# Side-chain replacements in a minibinder against a YCII-related protein

The surface covered by the binder lay mainly along one helix of a YCII-related domain-containing protein from a Thermoleophilia bacterium and extended to a nearby strand. It presented a mixture of charged and nonpolar side chains.

Target sequence: MPTYIREIAMEPGDEQRLAVRPEHREYVADLFAQGRIRMSGPLQGDAGAVLVYEAPSEAEARELVARDPYTREGVVREVSLREWVVVVPPADPAT

Starting sequence of the 75-residue minibinder: SREELLARVEAMAAQLRAAGLGDPENFEATAPLIVAGYVRLGREEKAREIVDMVPPDSEEYQRLLAKLERLIAAR

A model of the two together, with the target as the first chain:
Amino acid sequence: MPTYIREIAMEPGDEQRLAVRPEHREYVADLFAQGRIRMSGPLQGDAGAVLVYEAPSEAEARELVARDPYTREGVVREVSLREWVVVVPPADPAT
Amino acid sequence: SREELLARVEAMAAQLRAAGLGDPENFEATAPLIVAGYVRLGREEKAREIVDMVPPDSEEYQRLLAKLERLIAAR
């Protein structure tokens, strides 16, 4: 399954974005449970975020992005969305 | 895989229980992930345990409970 890495820029303390953040977090949780997000989290200082999607194509990754409440409400700026070839995989979460 | 999802959800749940409500931003960011993961795994009782970490008269409890109910209904 191809991997897509997305970076967004955010304004720290943006009240409009913070009002949307609970819905964004719920969306990310749903994608995580579906196996469609490999990992995700804010950059230091809440000035942006990285999201790593599992999708069969860029078009399908774009659909996942379009359904994000942050995208729908226009409260973040996309820095990039690129297919990402993972050479060193993440460690297993539990042993 | 289901095994991988379970391992990830259990690790997150352990960290959340250790932190408790002492870091509310972390709780709000991670609890929905754990609830969604447990419901996907058919572990609704464990998802309920996460919801019950929060005071039942709080806004966060209502949000998590509504999420749990929607995810169960959607299965």

All structures and binding effects described here were predicted by computation, and none was measured. Each mutant was made from, and compared with, the best design up to that point, called the template.

## 1. R8N

Under R8N, predicted affinity for the target went down. The replacement exchanged a long, positive side chain in binder helix 1 for a short, neutral amide. Neither the starting design nor the mutant could be placed reliably on the target, so no contact could explain the loss.

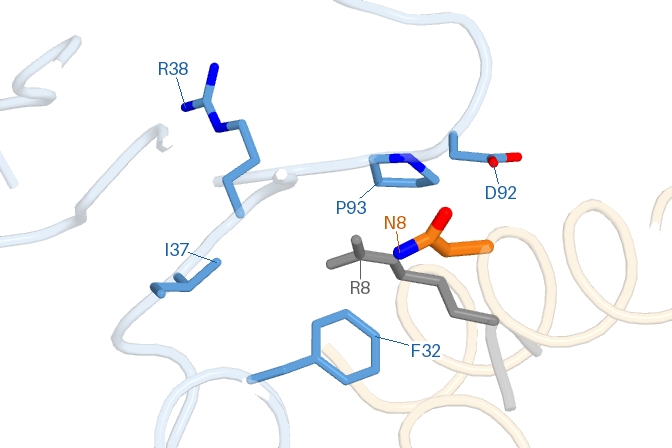
R8N is shown near target Phe32, Arg38 and Pro93, with the old side chain in gray, the new one in orange and target residues in blue. These views use one predicted model apiece and draw its polar contacts as dashes; only those that persist from model to model count as bonds in the text.

## 2. P32A

For P32A, the computed binding verdict was unfavorable. Alanine usually suits a helix better than proline, but it brought no benefit here in binder helix 2. The binding geometry remained uncertain, and the template was kept.

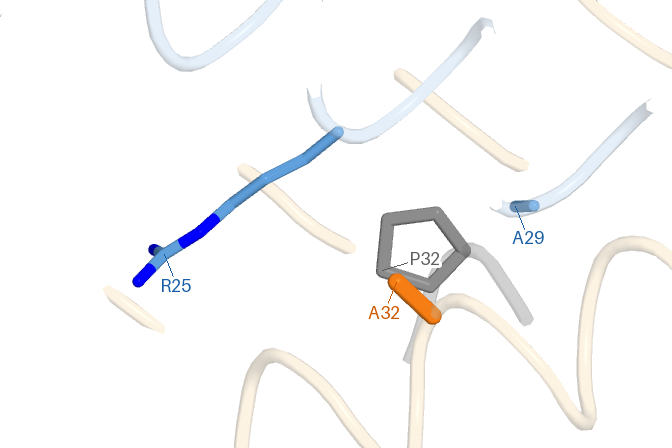
P32A is shown with target Arg25 and Ala29.

## 3. L33Y

The predicted effect of L33Y was unfavorable for binding. It put a larger, more polar aromatic side chain in place of a leucine in binder helix 2. Without a dependable model of the complex, the cause was unresolved. Binder Leu33 was retained.

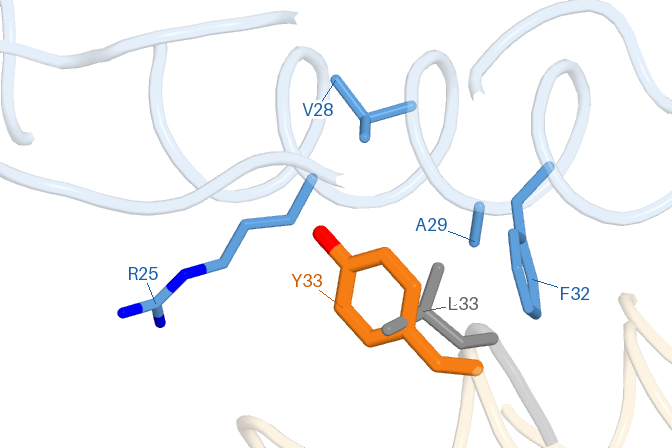
L33Y is shown with target Arg25, Val28, Ala29 and Phe32.

## 4. A7V/R8M

Compared with the template, A7V/R8M produced looser predicted binding. The pair made binder helix 1 more hydrophobic and removed a positive charge. The binder's placement was still undetermined, the two effects could not be separated, and neither replacement was kept.

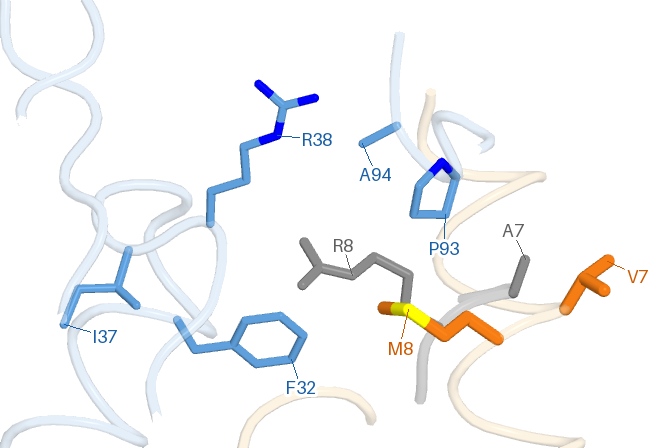
A7V/R8M is shown with target Phe32, Arg38, Pro93 and Ala94.

## 5. P32L

Under P32L, predicted affinity rose sharply, and the mutant became the template. The complex could now be modelled with confidence, with Leu32 of binder helix 2 resting against target Arg25 and Glu26. Both charged residues have nonpolar stems that a leucine can cover, which may have helped to settle the binder in this particular sequence background.

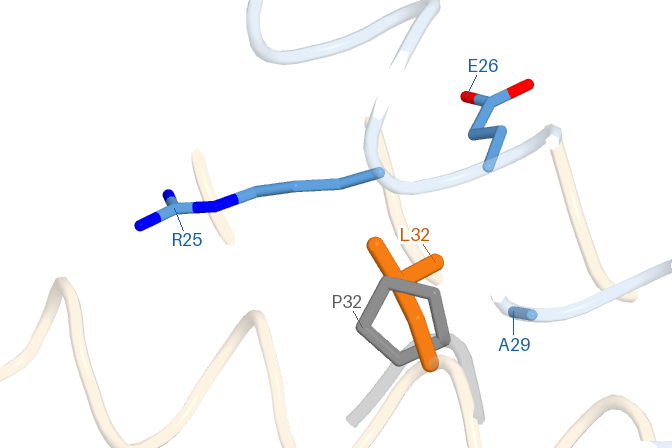
P32L is shown with target Arg25, Glu26 and Ala29.

## 6. R40Q

For R40Q, the computed verdict was about neutral, and the template was unchanged. Arg40, in binder helix 2, had lain against target Ala33 and Gln34 and formed a hydrogen bond to the Ala33 backbone. Glutamine kept only the packing with Ala33, which suggested that the other interactions added little net benefit.

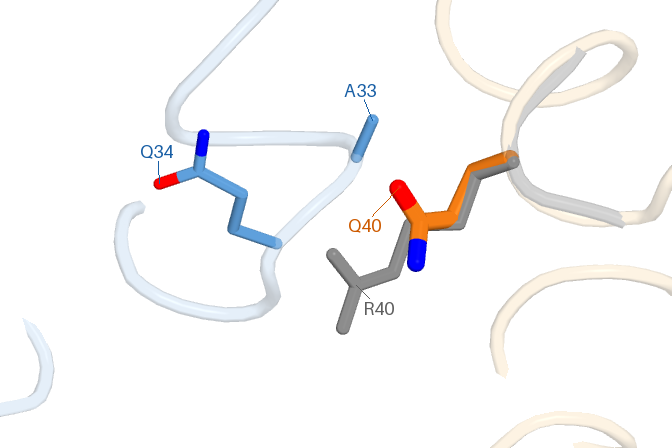
R40Q is shown with target Ala33 and Gln34.

## 7. A7V/A36M

The predicted effect of A7V/A36M was strongly unfavorable, and the pair was discarded. In binder helix 1, Val7 made fuller contact with target Pro93 than alanine had. In helix 2, Met36 kept alanine's contact with target Ala29 and also reached Asp30. Binder Leu32 gained contact with target Ala29, but the salt bridge from binder Lys67 to target Asp30 disappeared.

Extra packing therefore did not ensure a better design. Methionine may have crowded a closely fitting site and displaced the ion pair, although the loss could not be assigned to either replacement alone.

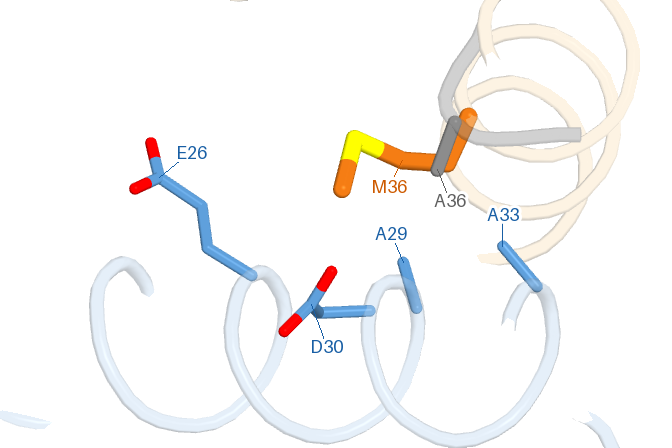
A36M is shown with target Glu26, Ala29, Asp30 and Ala33.

## 8. K67L

Relative to the template, K67L gave looser predicted binding and was not kept. Lys67, in binder helix 4, had run alongside target Glu26 and paired with Asp30. Leucine lost the salt bridge and only grazed Glu26. A shorter side chain with no polar group was probably a poor partner for this acidic patch.

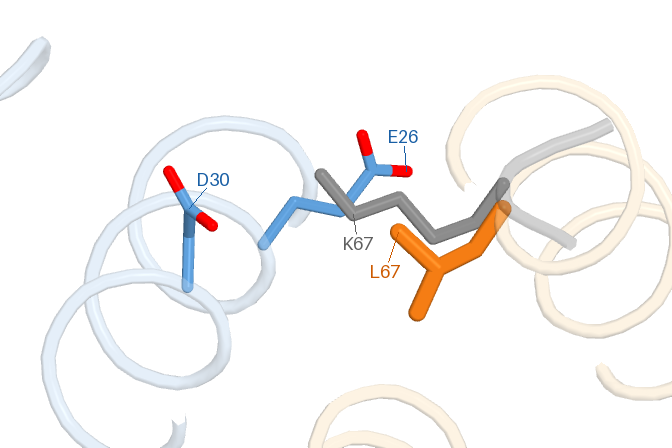
K67L is shown with target Glu26 and Asp30.

## 9. A7I

Under A7I, predicted affinity held roughly steady, and the template stood. Binder Ala7 had made marginal contact with target Pro93, whereas isoleucine lay against Ala94. Both target residues are near the end of the chain, where added nonpolar contact appeared to be worth little.

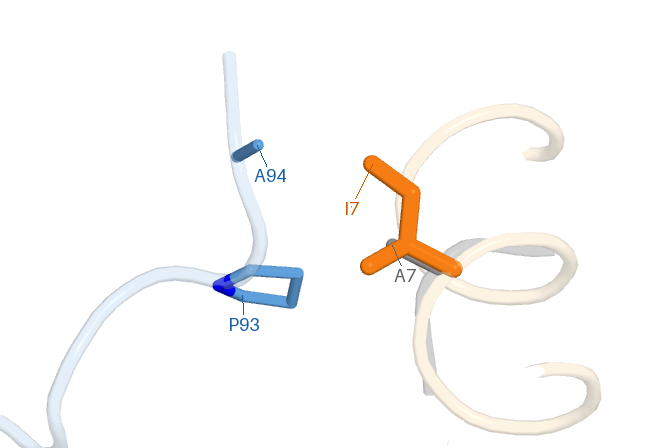
A7I is shown with target Pro93 and Ala94.

## 10. R8D

For R8D, the computed binding verdict was strongly unfavorable. In the template, binder Arg8 lay against target Phe32 and donated a hydrogen bond to the backbone of target Arg38. With aspartate, the binder no longer had a reliable placement. A short, negative side chain presumably could supply neither the reach nor the hydrogen-bond donor, and arginine was retained.

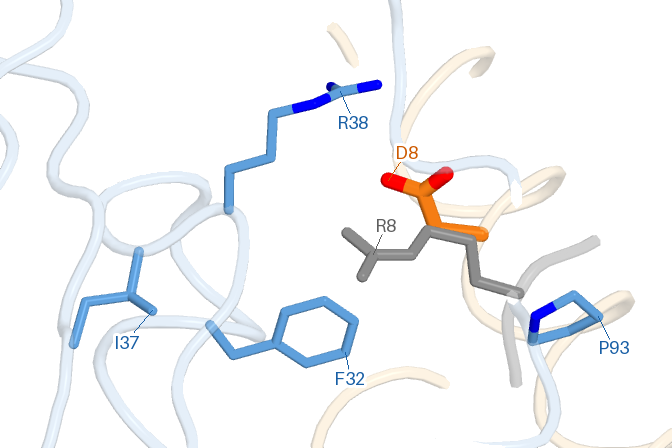
R8D is shown with target Phe32, Ile37, Arg38 and Pro93.

## 11. R40Q/K67Y

The predicted effect of R40Q/K67Y was strongly favorable, and both replacements joined Leu32 in the template. Binder Gln40 again touched target Ala33 while giving up the backbone hydrogen bond and the Gln34 contact. Binder Tyr67 exchanged lysine's salt bridge for a hydrogen bond to target Asp30, and its packing extended beyond Glu26 to Ala29 and Asp30.

Because R40Q alone had been neutral on the same template, the gain most likely came from K67Y. Tyrosine seemed to suit this part of the target helix by combining a broad ring with a polar tip, both of which leucine had lacked.

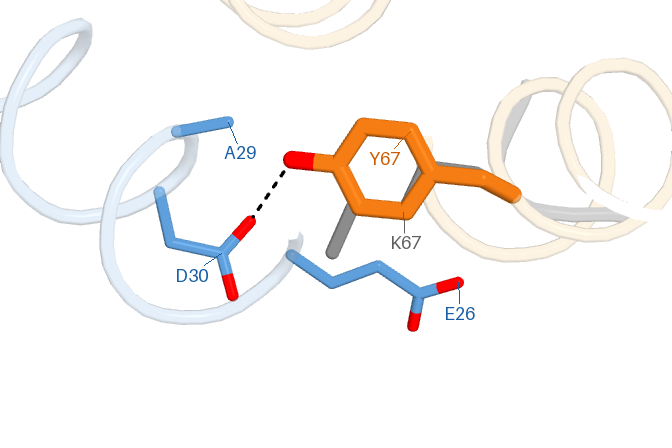
K67Y is shown with target Glu26, Ala29 and Asp30.

## 12. R8M/A36S

Against the new template, R8M/A36S produced looser predicted binding and was set aside. Binder Met8 stayed in contact with target Phe32 but lost arginine's hydrogen bond to the Arg38 backbone, along with the Pro93 contact present in this template. Binder Ser36 remained against target Ala29 and added a hydrogen bond to its backbone. That bond may have failed to offset the losses at position 8, or serine may have carried a cost of its own.

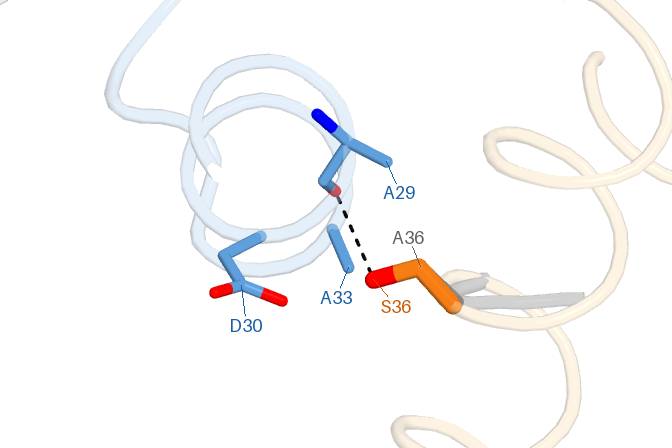
A36S is shown with target Ala29, Asp30 and Ala33.

## 13. R8Y

Under R8Y, predicted affinity fell, and the template was kept. Binder Tyr8 still met target Pro93, as Ala7 now did too, but the Phe32 contact and the hydrogen bond to the Arg38 backbone were gone. Bulk alone apparently could not substitute for arginine's flexible stem and hydrogen-bonding tip, in keeping with the other replacements at this position.

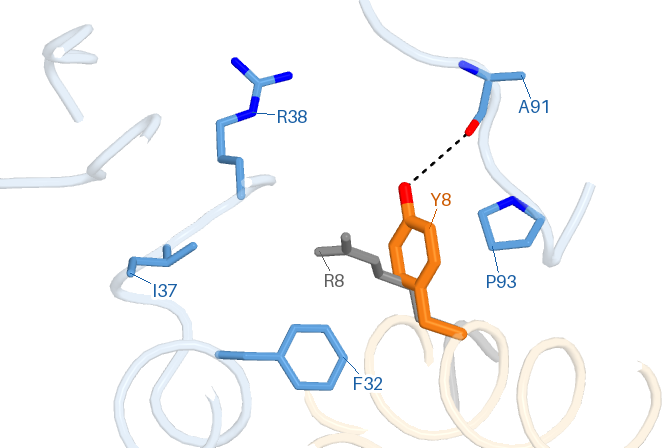
R8Y is shown with target Phe32, Arg38, Ala91 and Pro93.

## 14. L32P

For L32P, the computed binding verdict was favorable, and the starting proline returned to the template. Binder Leu32 had rested against target Arg25 and Glu26, whereas proline only brushed Arg25 and Ala29. Elsewhere, binder Tyr67 gained a hydrogen bond to the backbone of target Glu26.

The preference seen in mutant 5 was thus reversed, which the local contacts did not explain. One possibility was that leucine's packing became dispensable once Tyr67 was present, and that proline allowed a seating that suited the tyrosine better.

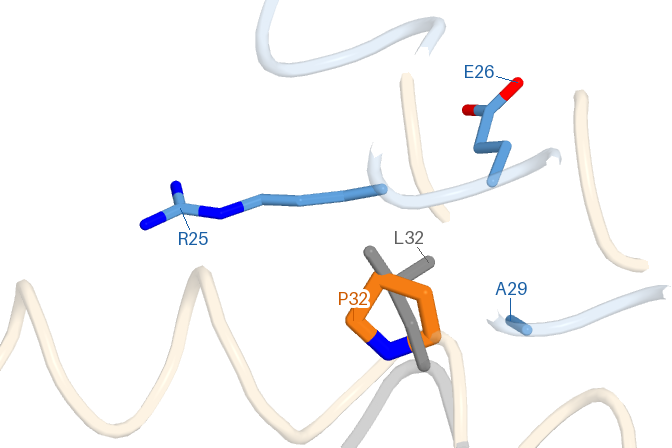
L32P is shown with target Arg25, Glu26 and Ala29.

## 15. E28L/A29R

The predicted effect of E28L/A29R was strongly unfavorable, and the pair was rejected. Glu28 and Ala29 of binder helix 2 had each made only light contact with target Arg25, yet the mutant could not be positioned with confidence. Removing a negative charge and adding a positive one beside that arginine may have caused repulsion, and the added bulk may have interfered as well. Neither replacement was tested alone.

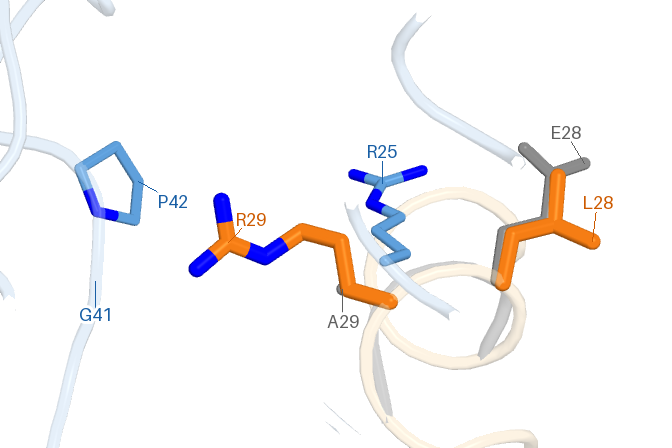
E28L/A29R, laid onto the earlier design's pose, is shown with target Arg25, Gly41 and Pro42.

## 16. E4D

Compared with the template, E4D produced roughly equivalent predicted binding and was not adopted. Glu4, in binder helix 1, had no consistent contact with the target. Aspartate sat near the similarly charged target Asp92, but any repulsion at this edge of the interface appeared too weak to matter.

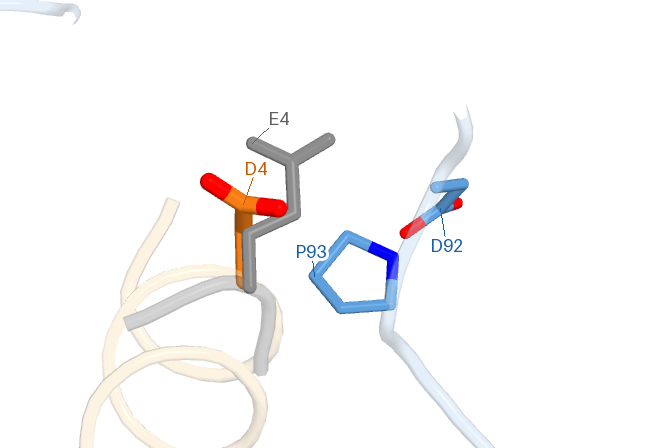
E4D is shown with target Asp92 and Pro93.

## 17. Q40H

Under Q40H, predicted affinity stayed about level, and binder Gln40 was retained. Histidine kept the contact with target Ala33 and restored a hydrogen bond to its backbone. As in mutant 6, that bond seemed to count for little, perhaps because water could satisfy the same backbone group.

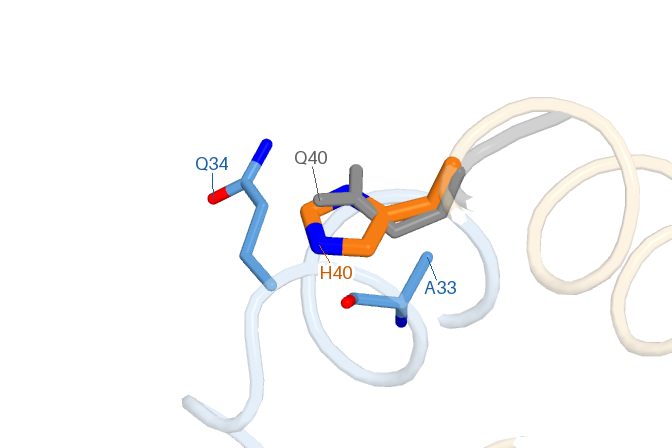
Q40H is shown with target Ala33 and Gln34.

## Final design and interface preferences

The best design was mutant 14, which differed from the start only by R40Q/K67Y. It was predicted to bind far better than the starting design, and its interface was modelled with confidence.

Final sequence: SREELLARVEAMAAQLRAAGLGDPENFEATAPLIVAGYVQLGREEKAREIVDMVPPDSEEYQRLLAYLERLIAAR

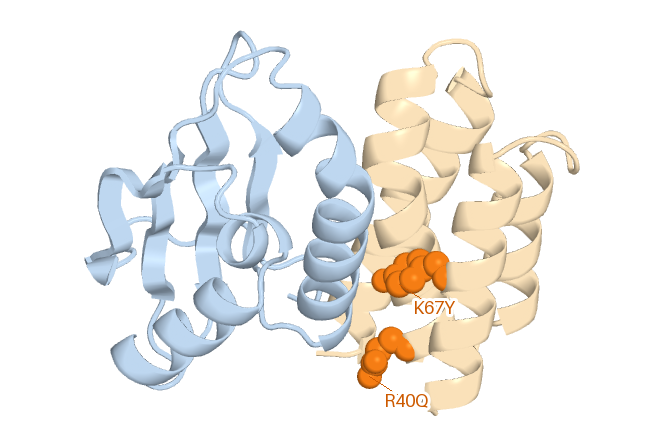
The whole final complex is shown with the target in pale blue, the binder in pale orange and the side chains that differ from the start as orange spheres.

The predictions favored a binder that covered the target's nonpolar patch and met the surrounding charges with complementary groups. Binder Leu5, Val9, Met12 and Leu33 gathered around target Phe32, with Leu33 also reaching Val28 and Ala29, and binder Ala36 sat against target Ala29. Binder Glu25 and Arg70 formed salt bridges with target Arg21 and Glu26, respectively, while binder Arg63 lay against target Pro22. Of these binder positions, only 33 and 36 were varied, so the roles of the others rested on the model alone.

The clearest preferences were for arginine at binder position 8, spanning target Phe32 and the Arg38 backbone, and for tyrosine at position 67, covering target Glu26, Ala29 and Asp30 while hydrogen bonding to both acidic residues. Binder position 32 depended on context, with leucine favored in the starting background and proline once R40Q/K67Y was present. Positions 4, 7 and 40 tolerated the single replacements tried.

The predictions argued against replacing binder Arg8, and against alanine at 32, tyrosine at 33 or leucine at 67. With less certainty, because the evidence came from double mutants, they also favored keeping alanine at binder position 36 and avoiding extra bulk or positive charge at positions 28 and 29, opposite target Arg25.